# Substitutions in a nanobody against a DUF4219 domain-containing protein

The target is a DUF4219 domain-containing protein from Amygdaloideae, possibly a single domain of it.

Target sequence: MTDTVVPSLIVHKLLNQNNYEVWSSRVKTYLLAKDLWDIVEATTEPPKREDGEVEYKAWRKSNAEALHFIRISCGEDTFSFIRGTSTAKVAWDILAEKLKPAEASQATGTGMCTFALSI

Starting nanobody, numbered sequentially along the chain: QVQLQESGGGLVQPGGSLRLSCSASGSLNSSYLLGWYRQALGKQRELVANISGDGYADYIDSVKGRFTISRDNAKNMVYLQMNSLKPEDTAVYFCNAVNTNPEGGGSPKFYWGQGTQVTVSS

Here is the predicted structure of the unmutated complex.
Amino acid sequence: MTDTVVPSLIVHKLLNQNNYEVWSSRVKTYLLAKDLWDIVEATTEPPKREDGEVEYKAWRKSNAEALHFIRISCGEDTFSFIRGTSTAKVAWDILAEKLKPAEASQATGTGMCTFALSI
Amino acid sequence: QVQLQESGGGLVQPGGSLRLSCSASGSLNSSYLLGWYRQALGKQRELVANISGDGYADYIDSVKGRFTISRDNAKNMVYLQMNSLKPEDTAVYFCNAVNTNPEGGGSPKFYWGQGTQVTVSS
């Protein structure tokens, strides 16, 4: 038996246009439990190989594991948003931008949500 | 920094065809995911088509077989060929770009054009 992660056991339904909030909560919880969420949430640049081989390889492994789970948790249409990504952080940020519902705000005369186009 | 500008929208009869173009001011390399979105009056913006840097195209079901996305990186262009147009395709169409491998590994930047109106008269 291989160590295959089956996303339906964790997210119940692959990511689609309508389930981002529940999906993201479950994926985040899973990645936290695997000690992988820091890779996705990172606010600093990834380590470079020239700065330390051991640290770079540890990052590369953790990034690949997090990115893999995010990718296999996506439905066919939502995977297309992240097909070319190489970091879990970029994949996550793209999915959030494309699929996260705009936060409720006062609608009268104030700013635009992240999903609205600038005019 | 990428600036996008759409062209090719207009008024067309049902069953007709239009070709939308989107020009970019910056270099579009294989790291860019390019796409077309549309927003009909009173509705949320929705994906129409994406094309990856390696040419993999994907479409929403309602346009499969009628619309074709393509890209020409040497000319910094992305296109949407729209055939067999229906009144339901009436919307403002927006070009979108995101670098899927941003320099420094940080948060990606999303670029949007101003939009071009497509109206299919019924």
């Amino acid at each position: 038996m291989t160590d295959t992660v089956v996303p339906s056991l964790i997210v119940h339904k692959l990511l689609n246009q309508n389930n981002y909030e529940v999906w993201s909560s479950r994926v985040k919880t899973y990645l936290l439990a695997k000690d992988l969420w820091d890779i996705v949430e990172a606010t600093t640049e990834p380590p470079k190989r020239e700065d330390g081989e051991v640290e770079y390889k540890a990052w590369r492994k953790s990034n690949a594991e997090a990115l893999h789970f995010i990718r296999i948790s996506c439905g066919e249409d939502t995977f297309s948003f992240i097909r070319g990504t190489s970091t879990a952080k970029v994949a996550w940020d793209i999915l959030a931008e494309k699929l996260k519902p705009a936060e409720a705000s006062q609608a009268t005369g104030t700013g635009m949500c992240t999903f609205a186009l600038s005019i | 920094q990428v600036q996008l500008q759409e062209s090719g929208g207009g008024l067309v009869q049902p069953g007709g065809s239009l070709r939308l173009s989107c020009s970019a001011s910056g270099s579009l390399n294989s790291s860019y995911l390019l796409g077309w979105y549309r927003q009909a009056l009173g509705k949320q913006r929705e994906l129409v088509a994406n094309i990856s840097g390696d040419g993999y195209a994907d479409y929403i079901d309602s346009v499969k077989g009628r619309f074709t996305i393509s890209r020409d990186n040497a000319k910094n262009m992305v296109y949407l060929q729209m055939n067999s147009l229906k009144p339901e395709d009436t919307a403002v169409y927006f070009c979108n770009a995101v670098n899927t491998n941003p320099e420094g590994g940080g948060s990606p930047k999303f670029y949007w054009g101003q939009g071009t109106q497509v109206t299919v008269s019924s």

All structures and binding outcomes here are computed predictions, not laboratory measurements.

## Glu103→Thr

Problem: Say we engineer Glu103→Thr into the binder. Is the prediction a gain, a loss, or no real change in binding?

Solution: No real change is predicted. Position 103 lies in the binder's CDR3 loop, and neither glutamate nor threonine keeps up any contact with the target there. The negative charge apparently contributes little. The starting design remains the running best.

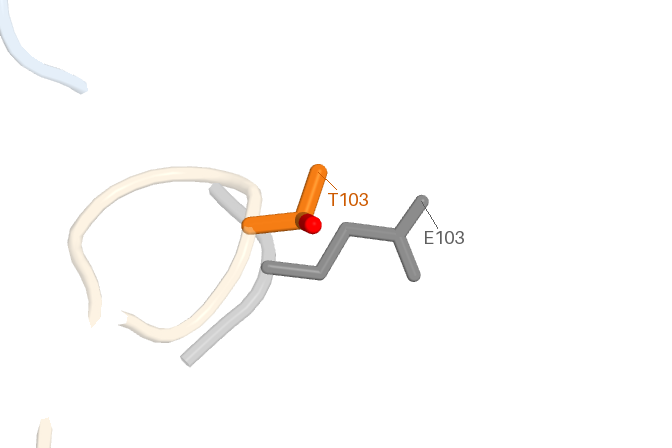
Glu103→Thr, with the old side chain gray and the new one orange; target residues, blue in these close-ups, are too distant to appear here. Each close-up shows one of several predicted models, with close polar atoms joined by dashes; the description keeps to bonds found in a majority of the models.

## Gly105→Glu

Problem: Does Gly105→Glu weaken or strengthen predicted binding to the target?

Solution: It weakens predicted binding. Gly105, in CDR3, only grazes the target's Pro46 and Val90, and with glutamate the binder cannot be placed reliably. A charged side chain may fit poorly beside these nonpolar residues, or the loop may need the backbone freedom of glycine. The running best keeps Gly105.

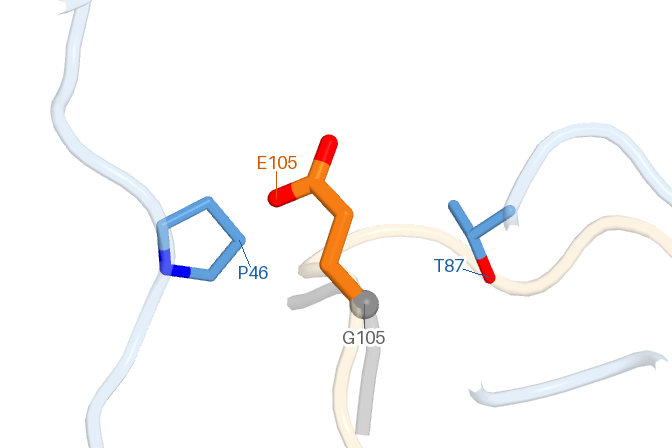
Gly105→Glu, shown with the target's Pro46 and Thr87.

## Leu33→Trp

Problem: Tell me plainly whether Leu33→Trp is expected to help or harm binding.

Solution: It is expected to harm binding severely. Leu33, in CDR1, rests against Phe81 on a target helix, a natural pairing of hydrophobic side chains. The tryptophan variant has no dependable binding pose. Tryptophan is hydrophobic too, so its much larger, rigid shape is the likely difficulty. Leu33 stays.

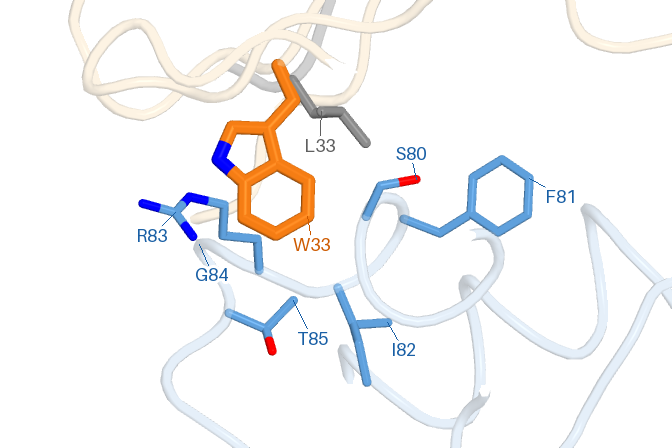
Leu33→Trp, laid onto the earlier design's pose, with the target's stretch from Ser80 to Thr85.

## Asp54→Gly

Problem: Judge the Asp54→Gly variant: does predicted binding to the target drop?

Solution: Yes, predicted binding drops sharply. Asp54, in CDR2, forms a salt bridge with Arg83 on a target loop. Glycine has no side chain to pair with that positive charge, and the variant's position on the target becomes uncertain. The salt bridge is probably an anchor, although glycine may also loosen CDR2. The substitution is discarded.

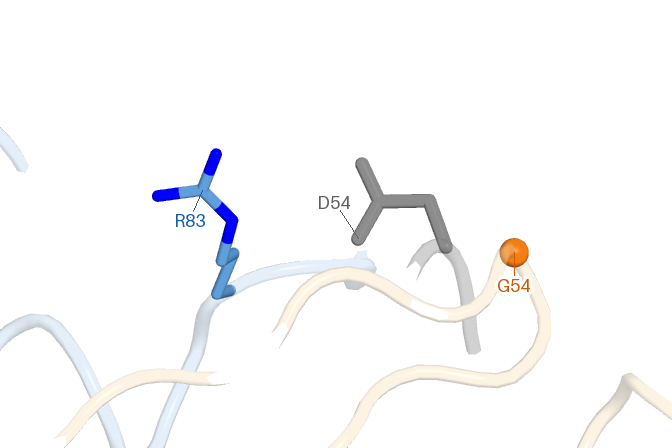
Asp54→Gly, shown with the target's Arg83.

## Asn101→Tyr

Problem: Does Asn101→Tyr leave the binder's predicted affinity intact?

Solution: No, predicted affinity falls a long way. Asn101, in CDR3, hydrogen-bonds to Ser86 in the same target loop. With tyrosine, no convincing arrangement of the complex emerges. Tyrosine can also make hydrogen bonds, but its broad, stiff ring may be hard to accommodate against this loop. The starting design is still the running best.

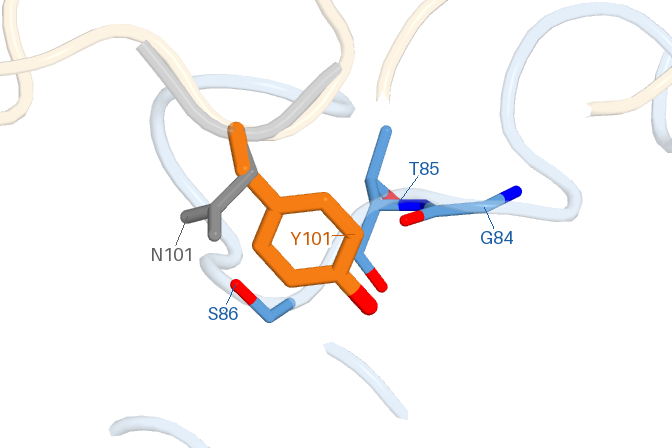
Asn101→Tyr, laid onto the earlier design's pose, with the target's Gly84, Thr85 and Ser86.

## Asn96→Gln

Problem: Suppose we put Asn96→Gln into the binder. Should we expect a gain, a loss, or no real change in binding?

Solution: A gain is expected. Asn96, at the base of CDR3, hydrogen-bonds to the target's Lys98. Glutamine keeps that bond and also bonds to Glu97 on the same target helix. An amide can donate to a carboxylate while accepting from a lysine, and the extra methylene plausibly brings both within reach. The gain comes even though the binder's framework Tyr37 loses its packing against the target's Lys98. This variant becomes the running best.

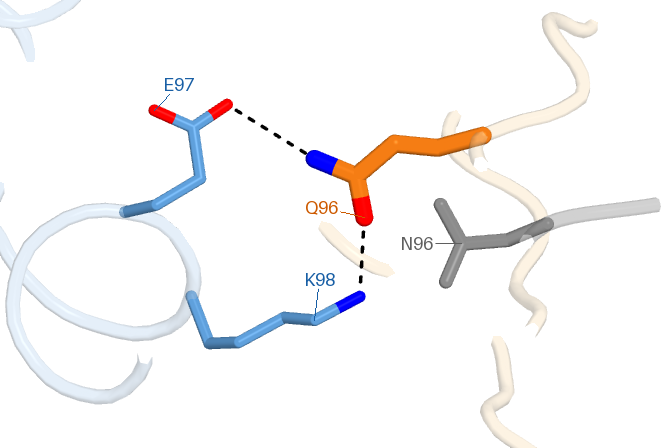
Asn96→Gln, shown with the target's Glu97 and Lys98.

## Tyr56→Phe

Problem: Does Tyr56→Phe weaken or strengthen binding in the prediction?

Solution: Neither; predicted binding is steady. Tyr56, in CDR2, lies against the target's Arg83, and phenylalanine does the same. Aromatic rings sit well against arginine, so the ring seems to matter more than the hydroxyl in this design. The running best keeps Tyr56.

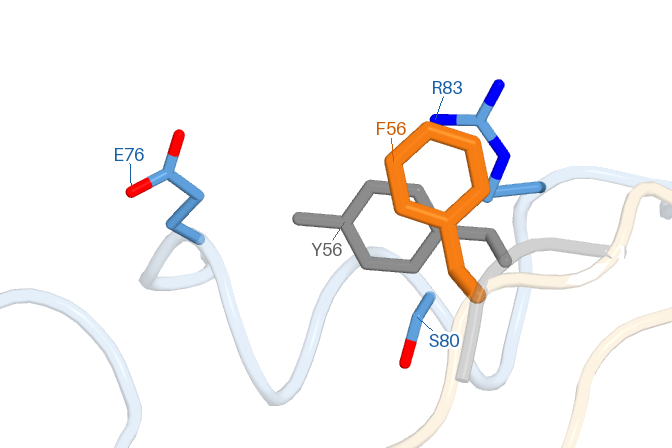
Tyr56→Phe, shown with the target's Glu76, Ser80 and Arg83.

## Leu28→Ile/Asn101→Arg

Problem: Put plainly, is Leu28→Ile/Asn101→Arg predicted to help or harm binding?

Solution: It is predicted to help. Position 28, in CDR1, makes no lasting contact with the target as either leucine or isoleucine. At binder position 101, asparagine's hydrogen bond to the target's Ser86 gives way to an arginine that only brushes the target's Gly84 and Ser86. These contacts do not explain the gain, and because the substitutions arrive together, neither can take the credit. Both enter the running best, alongside Gln96.

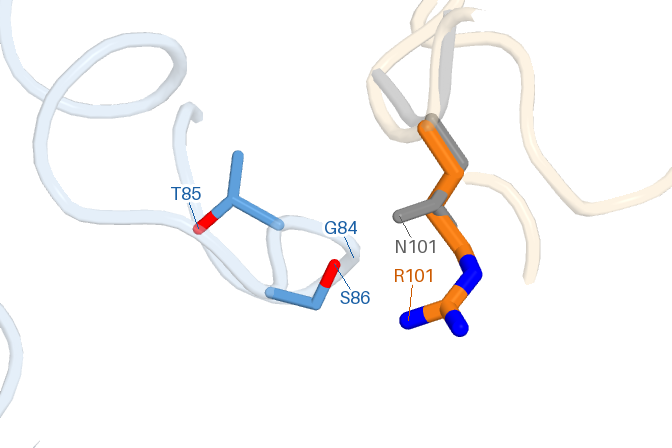
The Asn101→Arg substitution, shown with the target's Gly84, Thr85 and Ser86.

## Leu33→Phe

Problem: Judge the Leu33→Phe variant: is binding to the target expected to drop?

Solution: Yes, it is expected to drop steeply. In the running best, the binder's Leu33 nestles against both Phe81 and Lys98 of the target. Phenylalanine might seem a good partner for another aromatic ring, yet the variant finds no well-defined pose. Together with the tryptophan result, this suggests a space shaped for leucine that does not accept a flat ring. Leu33 is retained.

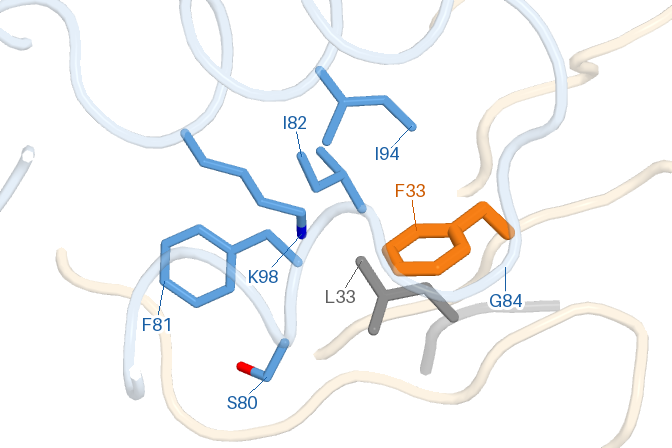
Leu33→Phe, shown with target residues including Phe81, Ile94 and Lys98.

## Asp58→Ala

Problem: Does Asp58→Ala leave the computed affinity of the binder intact?

Solution: No, computed affinity drops greatly. Asp58, in CDR2, hydrogen-bonds to the target's Ser80 and presses against the target's Asp77, bringing like charges close. Alanine removes that repulsion, but the variant cannot be docked with any certainty. A lone methyl group may be too small or too nonpolar for this polar stretch of helix. The running best is unchanged.

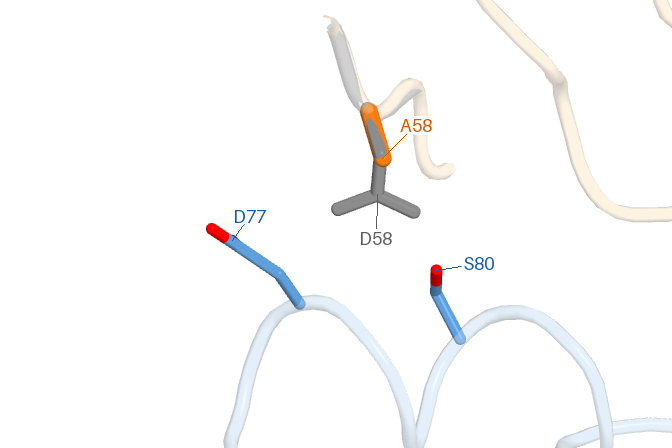
Asp58→Ala, laid onto the earlier design's pose, with the target's Asp77 and Ser80.

## Gln96→Asn/Arg101→Asn

Problem: Say we engineer Gln96→Asn/Arg101→Asn into the binder. Gain, loss, or no real change in predicted binding?

Solution: A loss is predicted. Both CDR3 positions return to their starting residues. Asn96 holds on to the target's Lys98 but gives up the bond to Glu97, while Asn101 regains its bond to the target's Ser86. The binder's Tyr37 again meets the target's Lys98, and its Tyr56 settles against the target's Ser80, but these additions evidently do not compensate. The result agrees with the earlier benefit of Gln96 alone, though it cannot separate the two reversions. Gln96 and Arg101 stay.

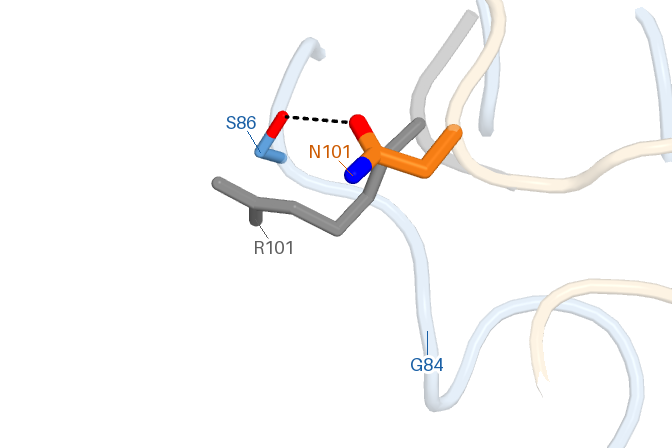
The Arg101→Asn substitution, shown with the target's Gly84 and Ser86.

## Leu33→Val

Problem: Is Leu33→Val expected to weaken or strengthen binding to the target?

Solution: It is expected to weaken binding greatly. The binder's Leu33 touches the target's Phe81 and Lys98, whereas the valine variant has no trustworthy pose. Valine is shorter and branches nearer the backbone, so it may fail to reach those partners. With both larger and smaller hydrophobic residues faring badly, the site appears to demand a close match of shape. The running best keeps leucine.

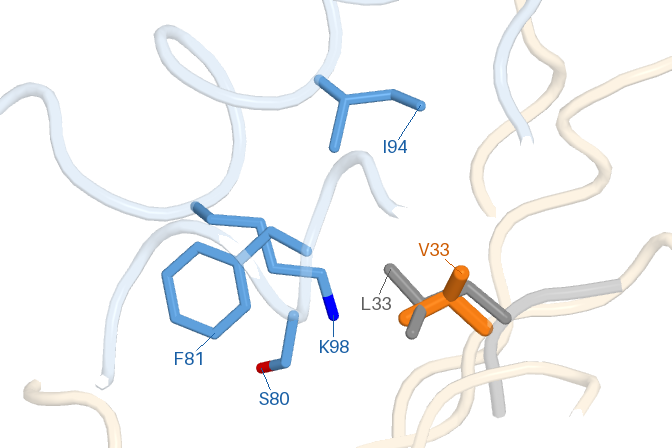
Leu33→Val, shown with the target's Ser80, Phe81, Ile94 and Lys98.

## Asn50→Phe

Problem: Tell me plainly whether Asn50→Phe helps or harms predicted binding.

Solution: It harms predicted binding badly. Asn50, in CDR2, fits against the target's Phe81 and Lys98 and hydrogen-bonds to that lysine. With phenylalanine, the binder's placement is unresolved. The ring cannot supply the hydrogen bond and probably crowds the patch that the binder's Leu33 also occupies. Asn50 stays.

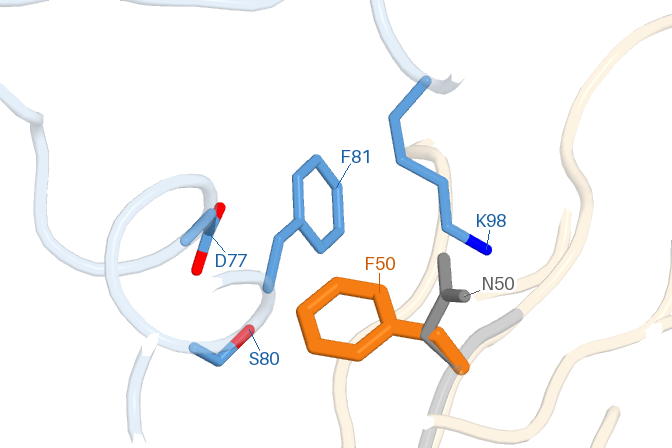
Asn50→Phe, laid onto the earlier design's pose, with the target's Asp77, Ser80, Phe81 and Lys98.

## Asp58→Thr

Problem: Judge the Asp58→Thr variant: does modelled binding to the target drop?

Solution: No, modelled binding climbs. Threonine keeps aspartate's contact with the target's Asp77 without the opposing negative charge, though the hydrogen bond to the target's Ser80 is gone. Nearby, the binder's Tyr56 now lies against the target's Glu76 and hydrogen-bonds to both Glu76 and Asp77. The binder's Thr100 loses a bond to the backbone of the target's Gly84.

Alanine also removes the charge and fares much worse, so neutrality cannot be the whole explanation. Threonine probably succeeds by easing repulsion while keeping enough bulk and polarity for the site. This variant becomes the running best.

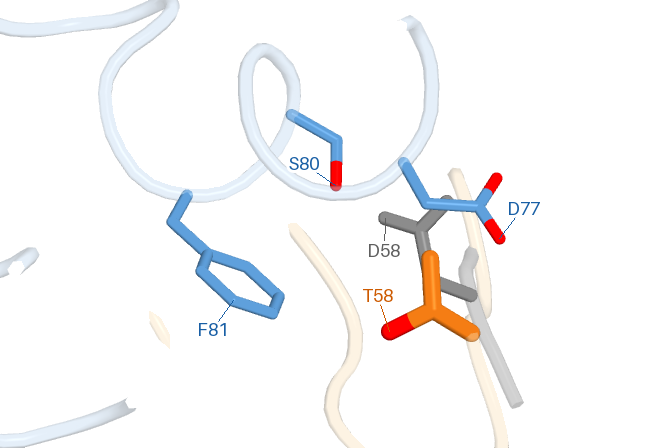
Asp58→Thr, shown with the target's Asp77, Ser80 and Phe81.

## Arg101→Gln

Problem: Does Arg101→Gln leave the binder's expected affinity intact?

Solution: Yes, predicted affinity is essentially intact. In the running best, the binder's Arg101 now leans on the target's Gly84 and hydrogen-bonds to its backbone. Glutamine gives up the packing but keeps that bond and adds one to the target's Ser86. A positive charge therefore seems unnecessary, and a flexible polar side chain may be enough. With no clear gain, Arg101 remains.

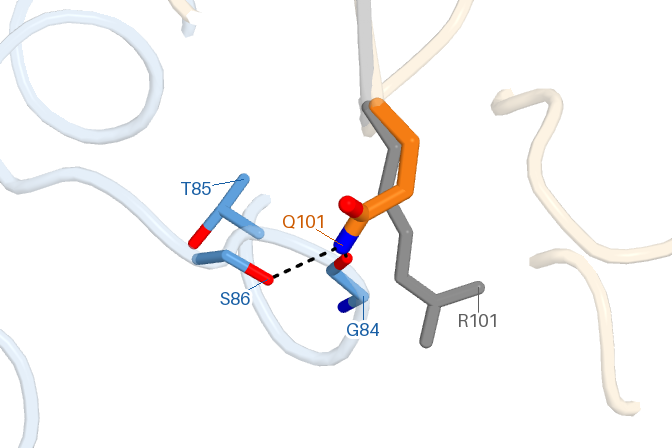
Arg101→Gln, shown with the target's Gly84, Thr85 and Ser86.

## What this target wants from a binder

The best design overall carries Leu28→Ile/Asp58→Thr/Asn96→Gln/Asn101→Arg. Its predicted binding is far better than that of the starting nanobody, and its interface is modelled with confidence.

Final sequence: QVQLQESGGGLVQPGGSLRLSCSASGSINSSYLLGWYRQALGKQRELVANISGDGYATYIDSVKGRFTISRDNAKNMVYLQMNSLKPEDTAVYFCQAVNTRPEGGGSPKFYWGQGTQVTVSS

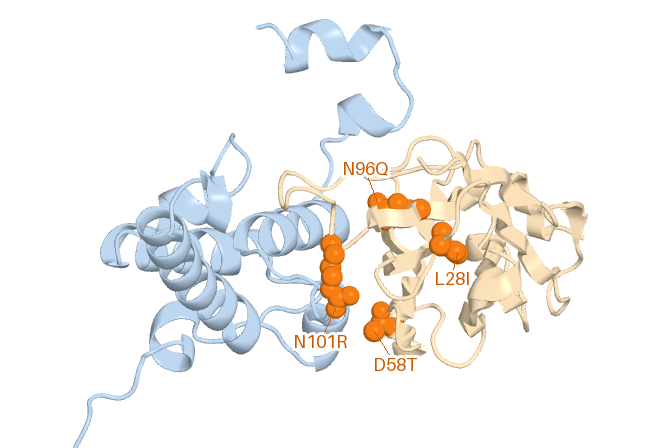
The whole final complex, with the target pale blue, the binder pale orange and the side chains that differ from the start as orange spheres.

Around the target's Phe81 and Lys98, the predictions favor a precise fit: leucine at binder position 33 and the small amide of asparagine at 50. At binder position 96 they favor glutamine, long enough to bond to both Glu97 and Lys98 of the target. The binder's Val98, Thr100, Pro102, Pro108 and Phe110 cover the area around the target's hydrophobic Val90 and Ile94, although no variant tests them.

In CDR2, the predictions favor aspartate at 54, opposite the target's Arg83, and neutral, polar threonine at 58, beside the target's Asp77. An aromatic ring suits binder position 56. Phenylalanine matches tyrosine there before Thr58 is introduced, but it could not make the hydrogen bonds that the hydroxyl can offer to the target's Glu76 and Asp77 in the final design. At binder position 101, arginine and glutamine serve about equally against the target's Gly84–Ser86 loop.

The predictions argue against aromatic rings at binder positions 33, 50 and 101, against shrinking to valine at 33, glycine at 54 or alanine at 58, and against glutamate in place of the binder's Gly105.